Tuning a nanobody against a helix-turn-helix regulator

The target was a helix-turn-helix transcriptional regulator from Actinomycetes: MSSEAAPTRPRVCGIADALVLVGDRWALLALRELGFGVGRFNDIQVNTGAPRASLSARLRSLEEGGLVERRRYSEHPPRDEYLLTEAGRELLPVLADLRAWGEKYASPIVRGTSP

The starting binder was this nanobody, numbered sequentially along its chain: QVQLVETGGGLVQPGGSLRLSCTASGFDLLYYMMNWVRQAPGKGLEWLSGIHVIWGETYYADSVKGRFTISRDNAKNTLYLQMNSLQPDDTAVYFCAKAKDEGGYSSGPGLDDVYWGQGTQVTVSS

Structure prediction before any mutation:
Amino acid sequence: MSSEAAPTRPRVCGIADALVLVGDRWALLALRELGFGVGRFNDIQVNTGAPRASLSARLRSLEEGGLVERRRYSEHPPRDEYLLTEAGRELLPVLADLRAWGEKYASPIVRGTSP
Amino acid sequence: QVQLVETGGGLVQPGGSLRLSCTASGFDLLYYMMNWVRQAPGKGLEWLSGIHVIWGETYYADSVKGRFTISRDNAKNTLYLQMNSLQPDDTAVYFCAKAKDEGGYSSGPGLDDVYWGQGTQVTVSS
């Protein structure tokens, strides 16, 4: 039980831990694309609208966090695509719930008042 | 470890209907795109339908659109294909399929690296 007046240590919880890995708009949208089977960088970029540097950084962080991996799909020229790991796939139900919530509560605000 | 078992095939008259089932074990259908494919006698594999199970997004080949319906029962870890208005050229062995890759997909429903069941025979003949 935290009773100190010095909250130098935020509450430890699984939500906070998850957000270290996926707590970024572009990280979550990249994971959405991978859940649809879109694994090539340029296609992910087009479908998310992410700035390329941001997308690159987020995919690297997801890879370092064990949610995403790369696979060579072309040798000439060398080209990679991104894949969900098992851990990454197990996040998909969370995205499905976020989608449902977003359609109900967020889309009217975002699409009705701001493009 | 991954296992797919297709059932529900049989002999049916032209214009008839069948419902195929595919029960999965060793993995949870929820996390994958699942597919139905068929192989007619002496022919190659033909992709028919797919579903991104978590999203509920379904896809159909033009040859079966409007006649076949893919669905699933997540509690039973089972995939279905409802086939209506069957014709003799629908005669084939039908398979459900799961991609072996857990990540990004090739464009379209790639069939090069999938797990298969043993298939179920559908014969449409008067």

Every structure and binding effect here was predicted by computation, and none was measured.

Mutant 1. We began with W55F, a smaller aromatic ring in the binder's CDR2. The starting design could not be placed reliably on the target, so W55 had no known partners. Carrying W55F, the binder was predicted to be impaired in binding relative to the start. Its position was also uncertain, leaving no contacts to explain the loss.

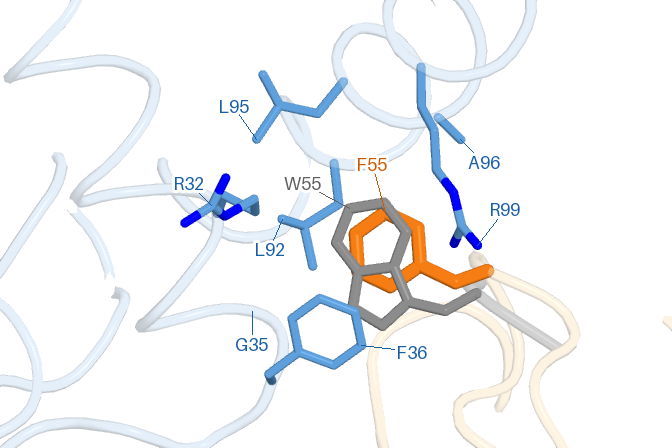
Binder replacement W55F, with the old side chain gray, the new one orange, and target residues including F36, L95 and R99 blue. Throughout, dashed lines are the polar contacts of just the one model drawn; the text follows the consensus of the predictions, so the two can differ.

Mutant 2. W55Y put tyrosine at the same unplaced position. With this replacement, the binder formed a weaker modelled interaction than the current lead, still the starting design. Again, no dependable arrangement emerged to tell us why.

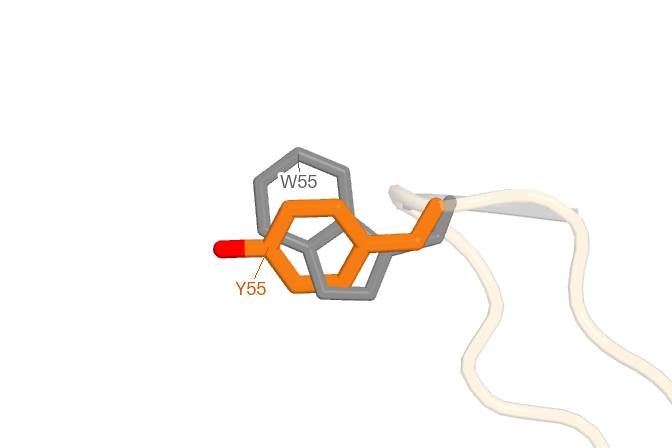
W55Y, with the old binder laid onto the new pose and no target residue near enough to draw.

Mutant 3. Next came Y31D in CDR1, W55E and E57W in CDR2, and D101E in CDR3, all at positions whose contacts were unknown. For binding to the target, the set was predicted to be harmful. It added net negative charge, but without a trustworthy complex the cause stayed open.

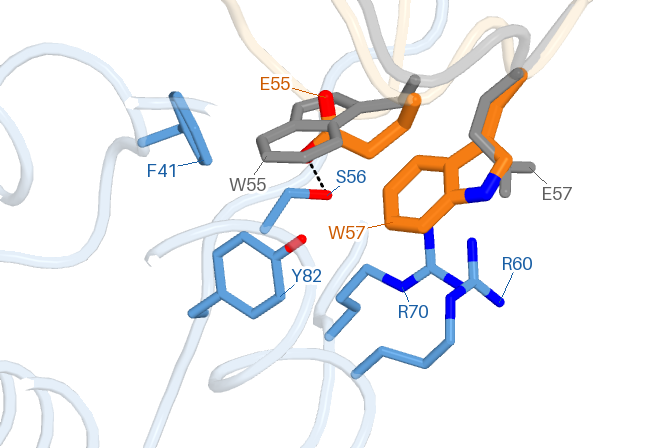
W55E and E57W, with the old binder laid onto the new pose, beside target F41, S56, R60, R70 and Y82.

Mutant 4. Y31W, I54M, E102V and Y105H altered all three binding loops, again with no established contacts to go on. In silico, this mutant's affinity declined relative to the current lead. Its placement was unresolved, and no single replacement could be blamed.

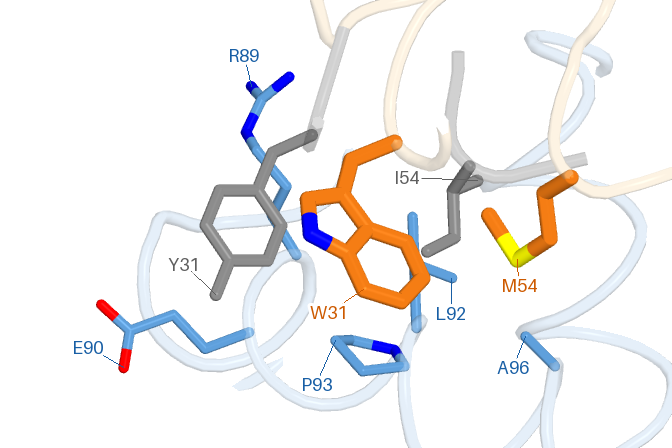
Y31W and I54M with target R89, E90, L92, P93 and A96.

Mutant 5. I54V trimmed one carbon from a CDR2 isoleucine whose partners were unknown. The prediction flagged it as probably tighter than the current lead, and it was carried forward. The binder now took up a credible position, with V54 resting against target L92. The shorter branched side chain may have fitted that helix more comfortably, though there was no reliable earlier structure for comparison.

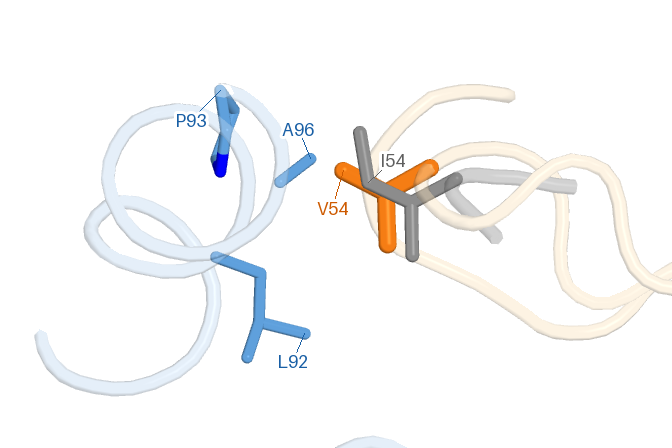
I54V with target L92, P93 and A96.

Mutant 6. This mutant combined Y31K, Y32D, E57Q and D101Y. In the current lead, binder Y31 lay against target R89, E90 and P93, and Y32 also leaned on R89. Binder E57 touched target F36 and formed a salt bridge with R99, while binder D101 paired with target R71. The replacements left a much weaker predicted binder, with no clear placement. Removing aromatic surfaces together with the acids that met the target's arginines plausibly undermined the interface, but their shares could not be separated.

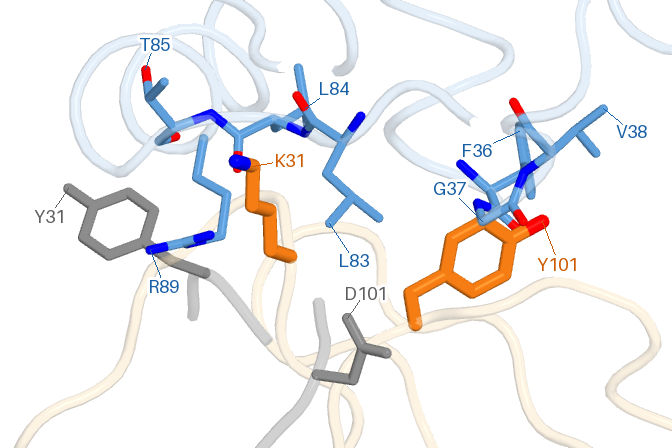
Y31K and D101Y, laid onto the earlier design's pose, with target residues including F36, L83 and R89.

Mutant 7. H52F replaced a CDR2 histidine that sat against target F36. Carrying it, the binder showed improved predicted binding and became the current lead. F52 met the same target residue, so the gain probably came from the character of the contact: a wholly nonpolar ring suits a phenylalanine neighbour and has no polar atoms to pull away from water.

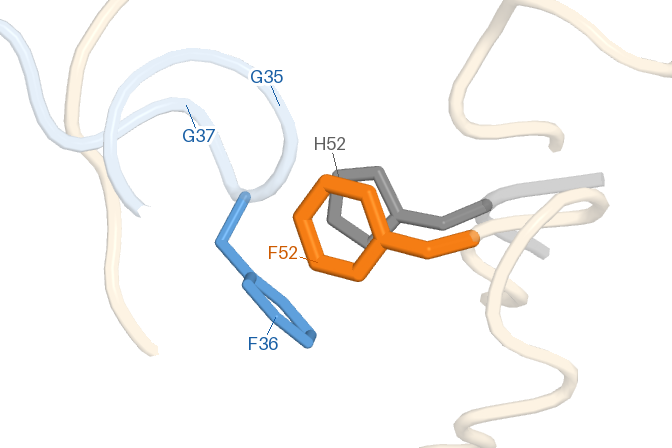
H52F with target G35, F36 and G37.

Mutant 8. W55F, E57D, E102N and V114D arrived together. Binder W55 had covered target G35, F36, L92, L95, A96 and R99, with hydrogen bonds to the G35 backbone and from its own backbone to R99. Binder E57 met target F36 and R99; in CDR3, E102 only grazed target L83 and R89, and V114 had no lasting contact. The mutant formed a stronger computed interaction than the current lead, and all four replacements were kept. The binder shifted, with F55 against target G35, F36, L95 and A96, and D57 preserving the F36 contact and R99 salt bridge. N102 settled against target G37, E81 and L83, hydrogen bonding to E81 and the Y82 backbone, while binder D101 gained a salt bridge with target R89. A neutral amide probably suited the acidic E81 better than another acid did, although this mutant did not isolate that effect.

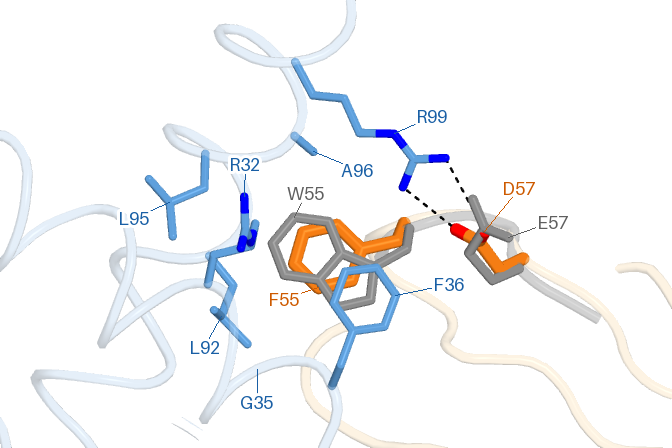
W55F and E57D with target residues including G35, F36, L95, A96 and R99.

Mutant 9. Here the replacements were L30F, Y31L, Y32L and Y105I. Binder L30 and Y105 merely brushed target P93 and F36, respectively. Y31 covered target R89, E90 and P93, its backbone hydrogen bonding to R89, and Y32 also touched that arginine. For predicted binding, the combination was very harmful, and the binder could no longer be placed reliably. Branched aliphatic side chains may have been poor substitutes for flat rings beside R89, though the other replacements could have contributed.

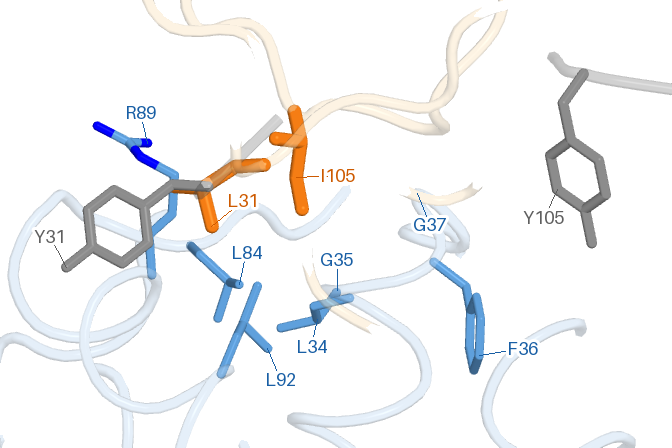
Y31L and Y105I with target residues including F36, G37, R89 and L92.

Mutant 10. Y32R changed only a CDR1 tyrosine that leaned on target R89. In silico, affinity declined sharply relative to the current lead. The new arginine formed a salt bridge with target E86, but it also lay against R89, bringing positive charges together. Binder D101 gained contact with target R89 but lost its backbone hydrogen bond to R71, and binder N102 lost its hold on target G37 and the Y82 backbone. Repulsion and the disturbed CDR3 probably outweighed the new salt bridge.

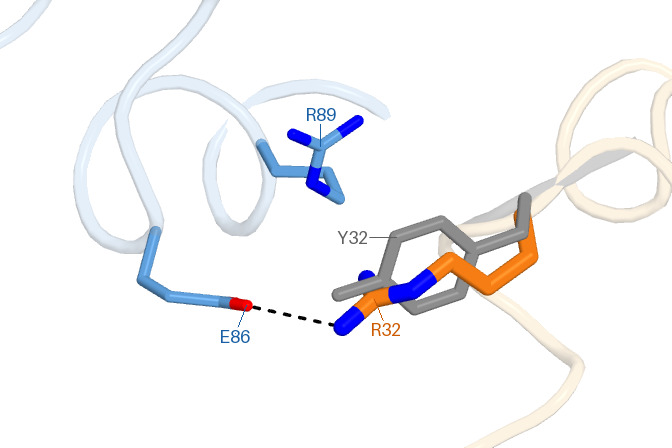
Y32R with target E86 and R89.

Mutant 11. F52Y, F55M, D57N and Y105F all changed binder residues touching target F36, Y105 only faintly. F55 also met target G35, L95 and A96, and D57 paired with target R99. This set was flagged as probably far looser than the current lead in the prediction. The binder moved: Y52 lay against target G37, which F105 just grazed, and M55 kept target G35 and F36, adding a hydrogen bond from its backbone to R99. N57 stayed on F36 and bonded to its backbone, but the salt bridge was gone. Binder D101 and S106 picked up target L83 and R40, respectively, while hydrogen bonds to target R89, R71 and E81 disappeared. Losing the charge pair and the ring against L95 and A96 may have mattered, but neither was tested alone.

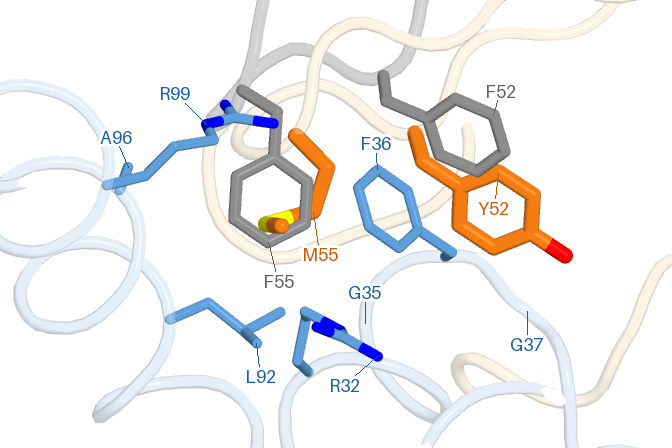
F55M and F52Y with target residues including G35, F36, G37 and R99.

Mutant 12. Y31Q replaced just the tyrosine that spanned target R89, E90 and P93 and bonded to R89 through its backbone. It left the nanobody a far weaker binder in the prediction, with no dependable position on the target. Glutamine offers the same backbone and can form hydrogen bonds, so the missing ingredient was probably the broad ring lying along the helix.

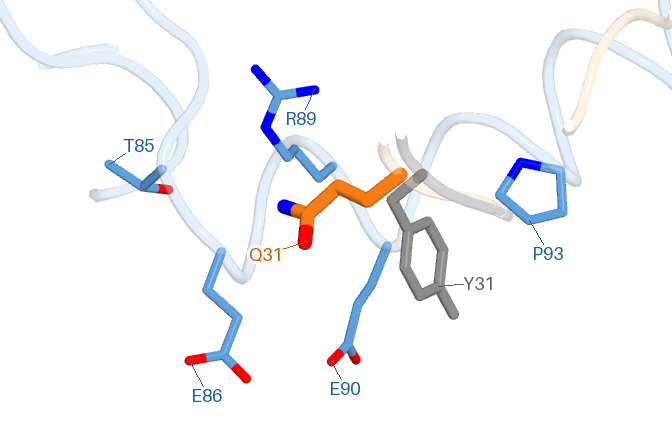
Y31Q, laid onto the earlier design's pose, with target T85, E86, R89, E90 and P93.

Mutant 13. N102G removed the CDR3 side chain that touched target G37, E81 and L83 and hydrogen bonded to E81 and the Y82 backbone. Carrying it, the binder was impaired in modelled binding relative to the current lead. Glycine only skimmed that patch, although binder G104 gained a backbone-to-backbone hydrogen bond with target G37. This suggested that the asparagine's grip on the target strand was worth more than the new bond.

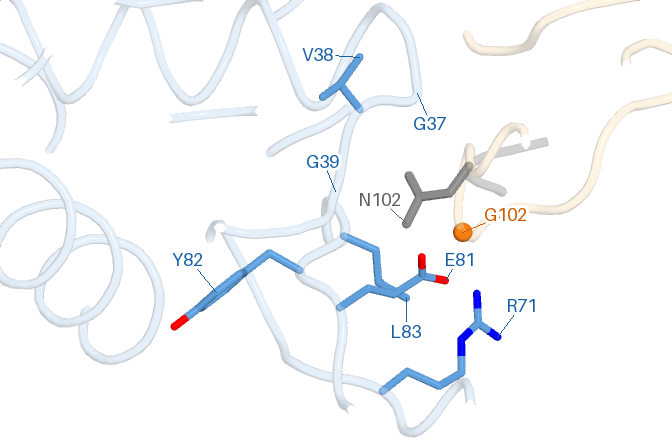
N102G with target residues including G37, R71, E81, Y82 and L83.

Mutant 14. F52Y, now alone, added a hydroxyl to the binder ring facing target F36. The resulting interaction was computed to be weaker than that of the current lead. Y52 stayed against F36 and hydrogen bonded to its backbone, but binder D101 lost its backbone bond to target R71, and N102 its bond to target E81. Accommodating the hydroxyl may have unsettled CDR3. Together with the histidine result, this pointed to a preference for a nonpolar ring.

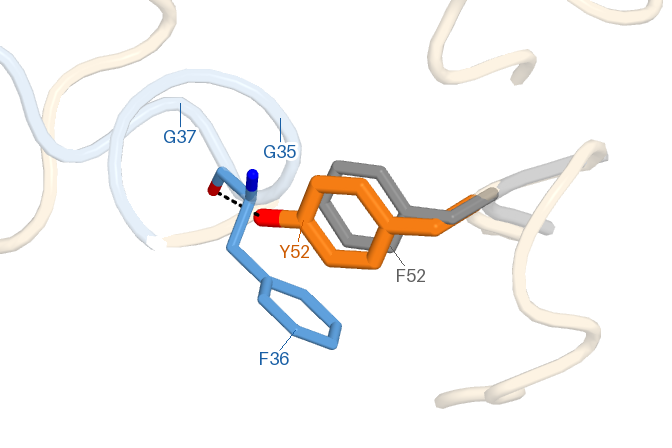
F52Y with target G35, F36 and G37.

Mutant 15. F55W restored tryptophan where phenylalanine lay against target G35, F36, L95 and A96. For predicted binding, this was essentially inconsequential, and F55 stayed. Tryptophan kept those contacts, reached target L92 and hydrogen bonded to the G35 backbone, without a net benefit. Either ring apparently served here, whereas the starting design had favored tryptophan, so the preference seemed to depend on the rest of the binder.

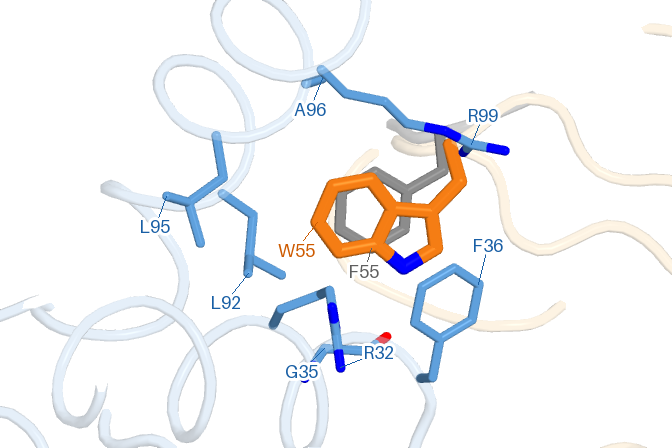
F55W with target residues including G35, F36, L92, L95 and A96.

Mutant 16. G108R put a long, charged side chain on a CDR3 position with no lasting target contact. In silico, affinity improved over the current lead, and the replacement was kept. R108 found no steady partner on the target either. Instead, binder Y105 came to rest against target R40, hydrogen bonding to its backbone and to D43, while N102 lost touch with target G37. The benefit was probably indirect, with the loss of a flexible glycine favoring a loop shape that brought Y105 into place.

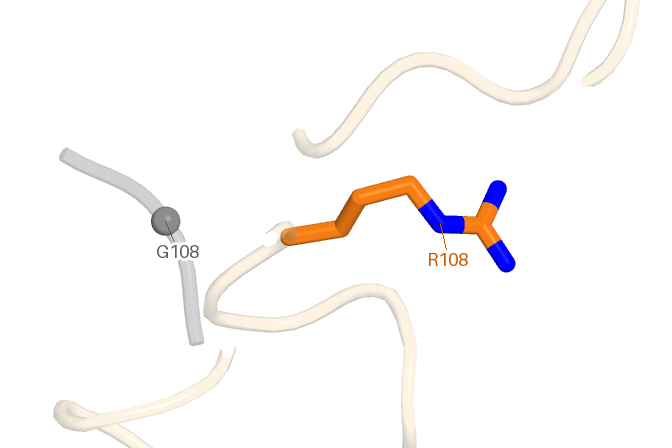
G108R, with the old binder laid onto the new pose and no target residue near enough to draw.

The best design overall carried H52F, I54V, W55F, E57D, E102N, G108R and V114D. It was predicted to bind far better than the start, through a confidently modelled interface.

Its sequence was: QVQLVETGGGLVQPGGSLRLSCTASGFDLLYYMMNWVRQAPGKGLEWLSGIFVVFGDTYYADSVKGRFTISRDNAKNTLYLQMNSLQPDDTAVYFCAKAKDNGGYSSRPGLDDDYWGQGTQVTVSS

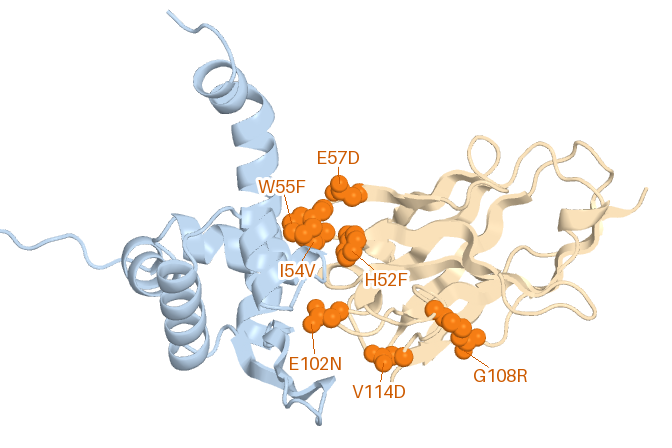
The whole final complex, with the target pale blue, the binder pale orange, and side chains that differ from the start as orange spheres.

So what did this target want from a binder? Along its helices, the predictions favored aromatic and compact nonpolar side chains. Binder Y31 and Y32 lay against target R89, a valine at 54 met target L92 and P93, and a phenylalanine at 52 faced target F36. At binder position 55, either phenylalanine or tryptophan served between target F36 and A96 once the surrounding replacements were present.

Around that core, the favored designs had acids at binder positions 57 and 101, paired with target R99 and R89, though neither position was tested alone. They also had an asparagine at 102 bonding to the target's E81 and Y82 strand, and a CDR3 shape that let Y105 reach target R40 and D43.

The predictions disfavored losing the CDR1 rings, putting positive charge beside target R89, using a polar ring at 52, or stripping the side chain from 102. They also favored keeping the interface intact as a whole, since a new hydrogen bond or salt bridge often failed to make up for established contacts that were lost.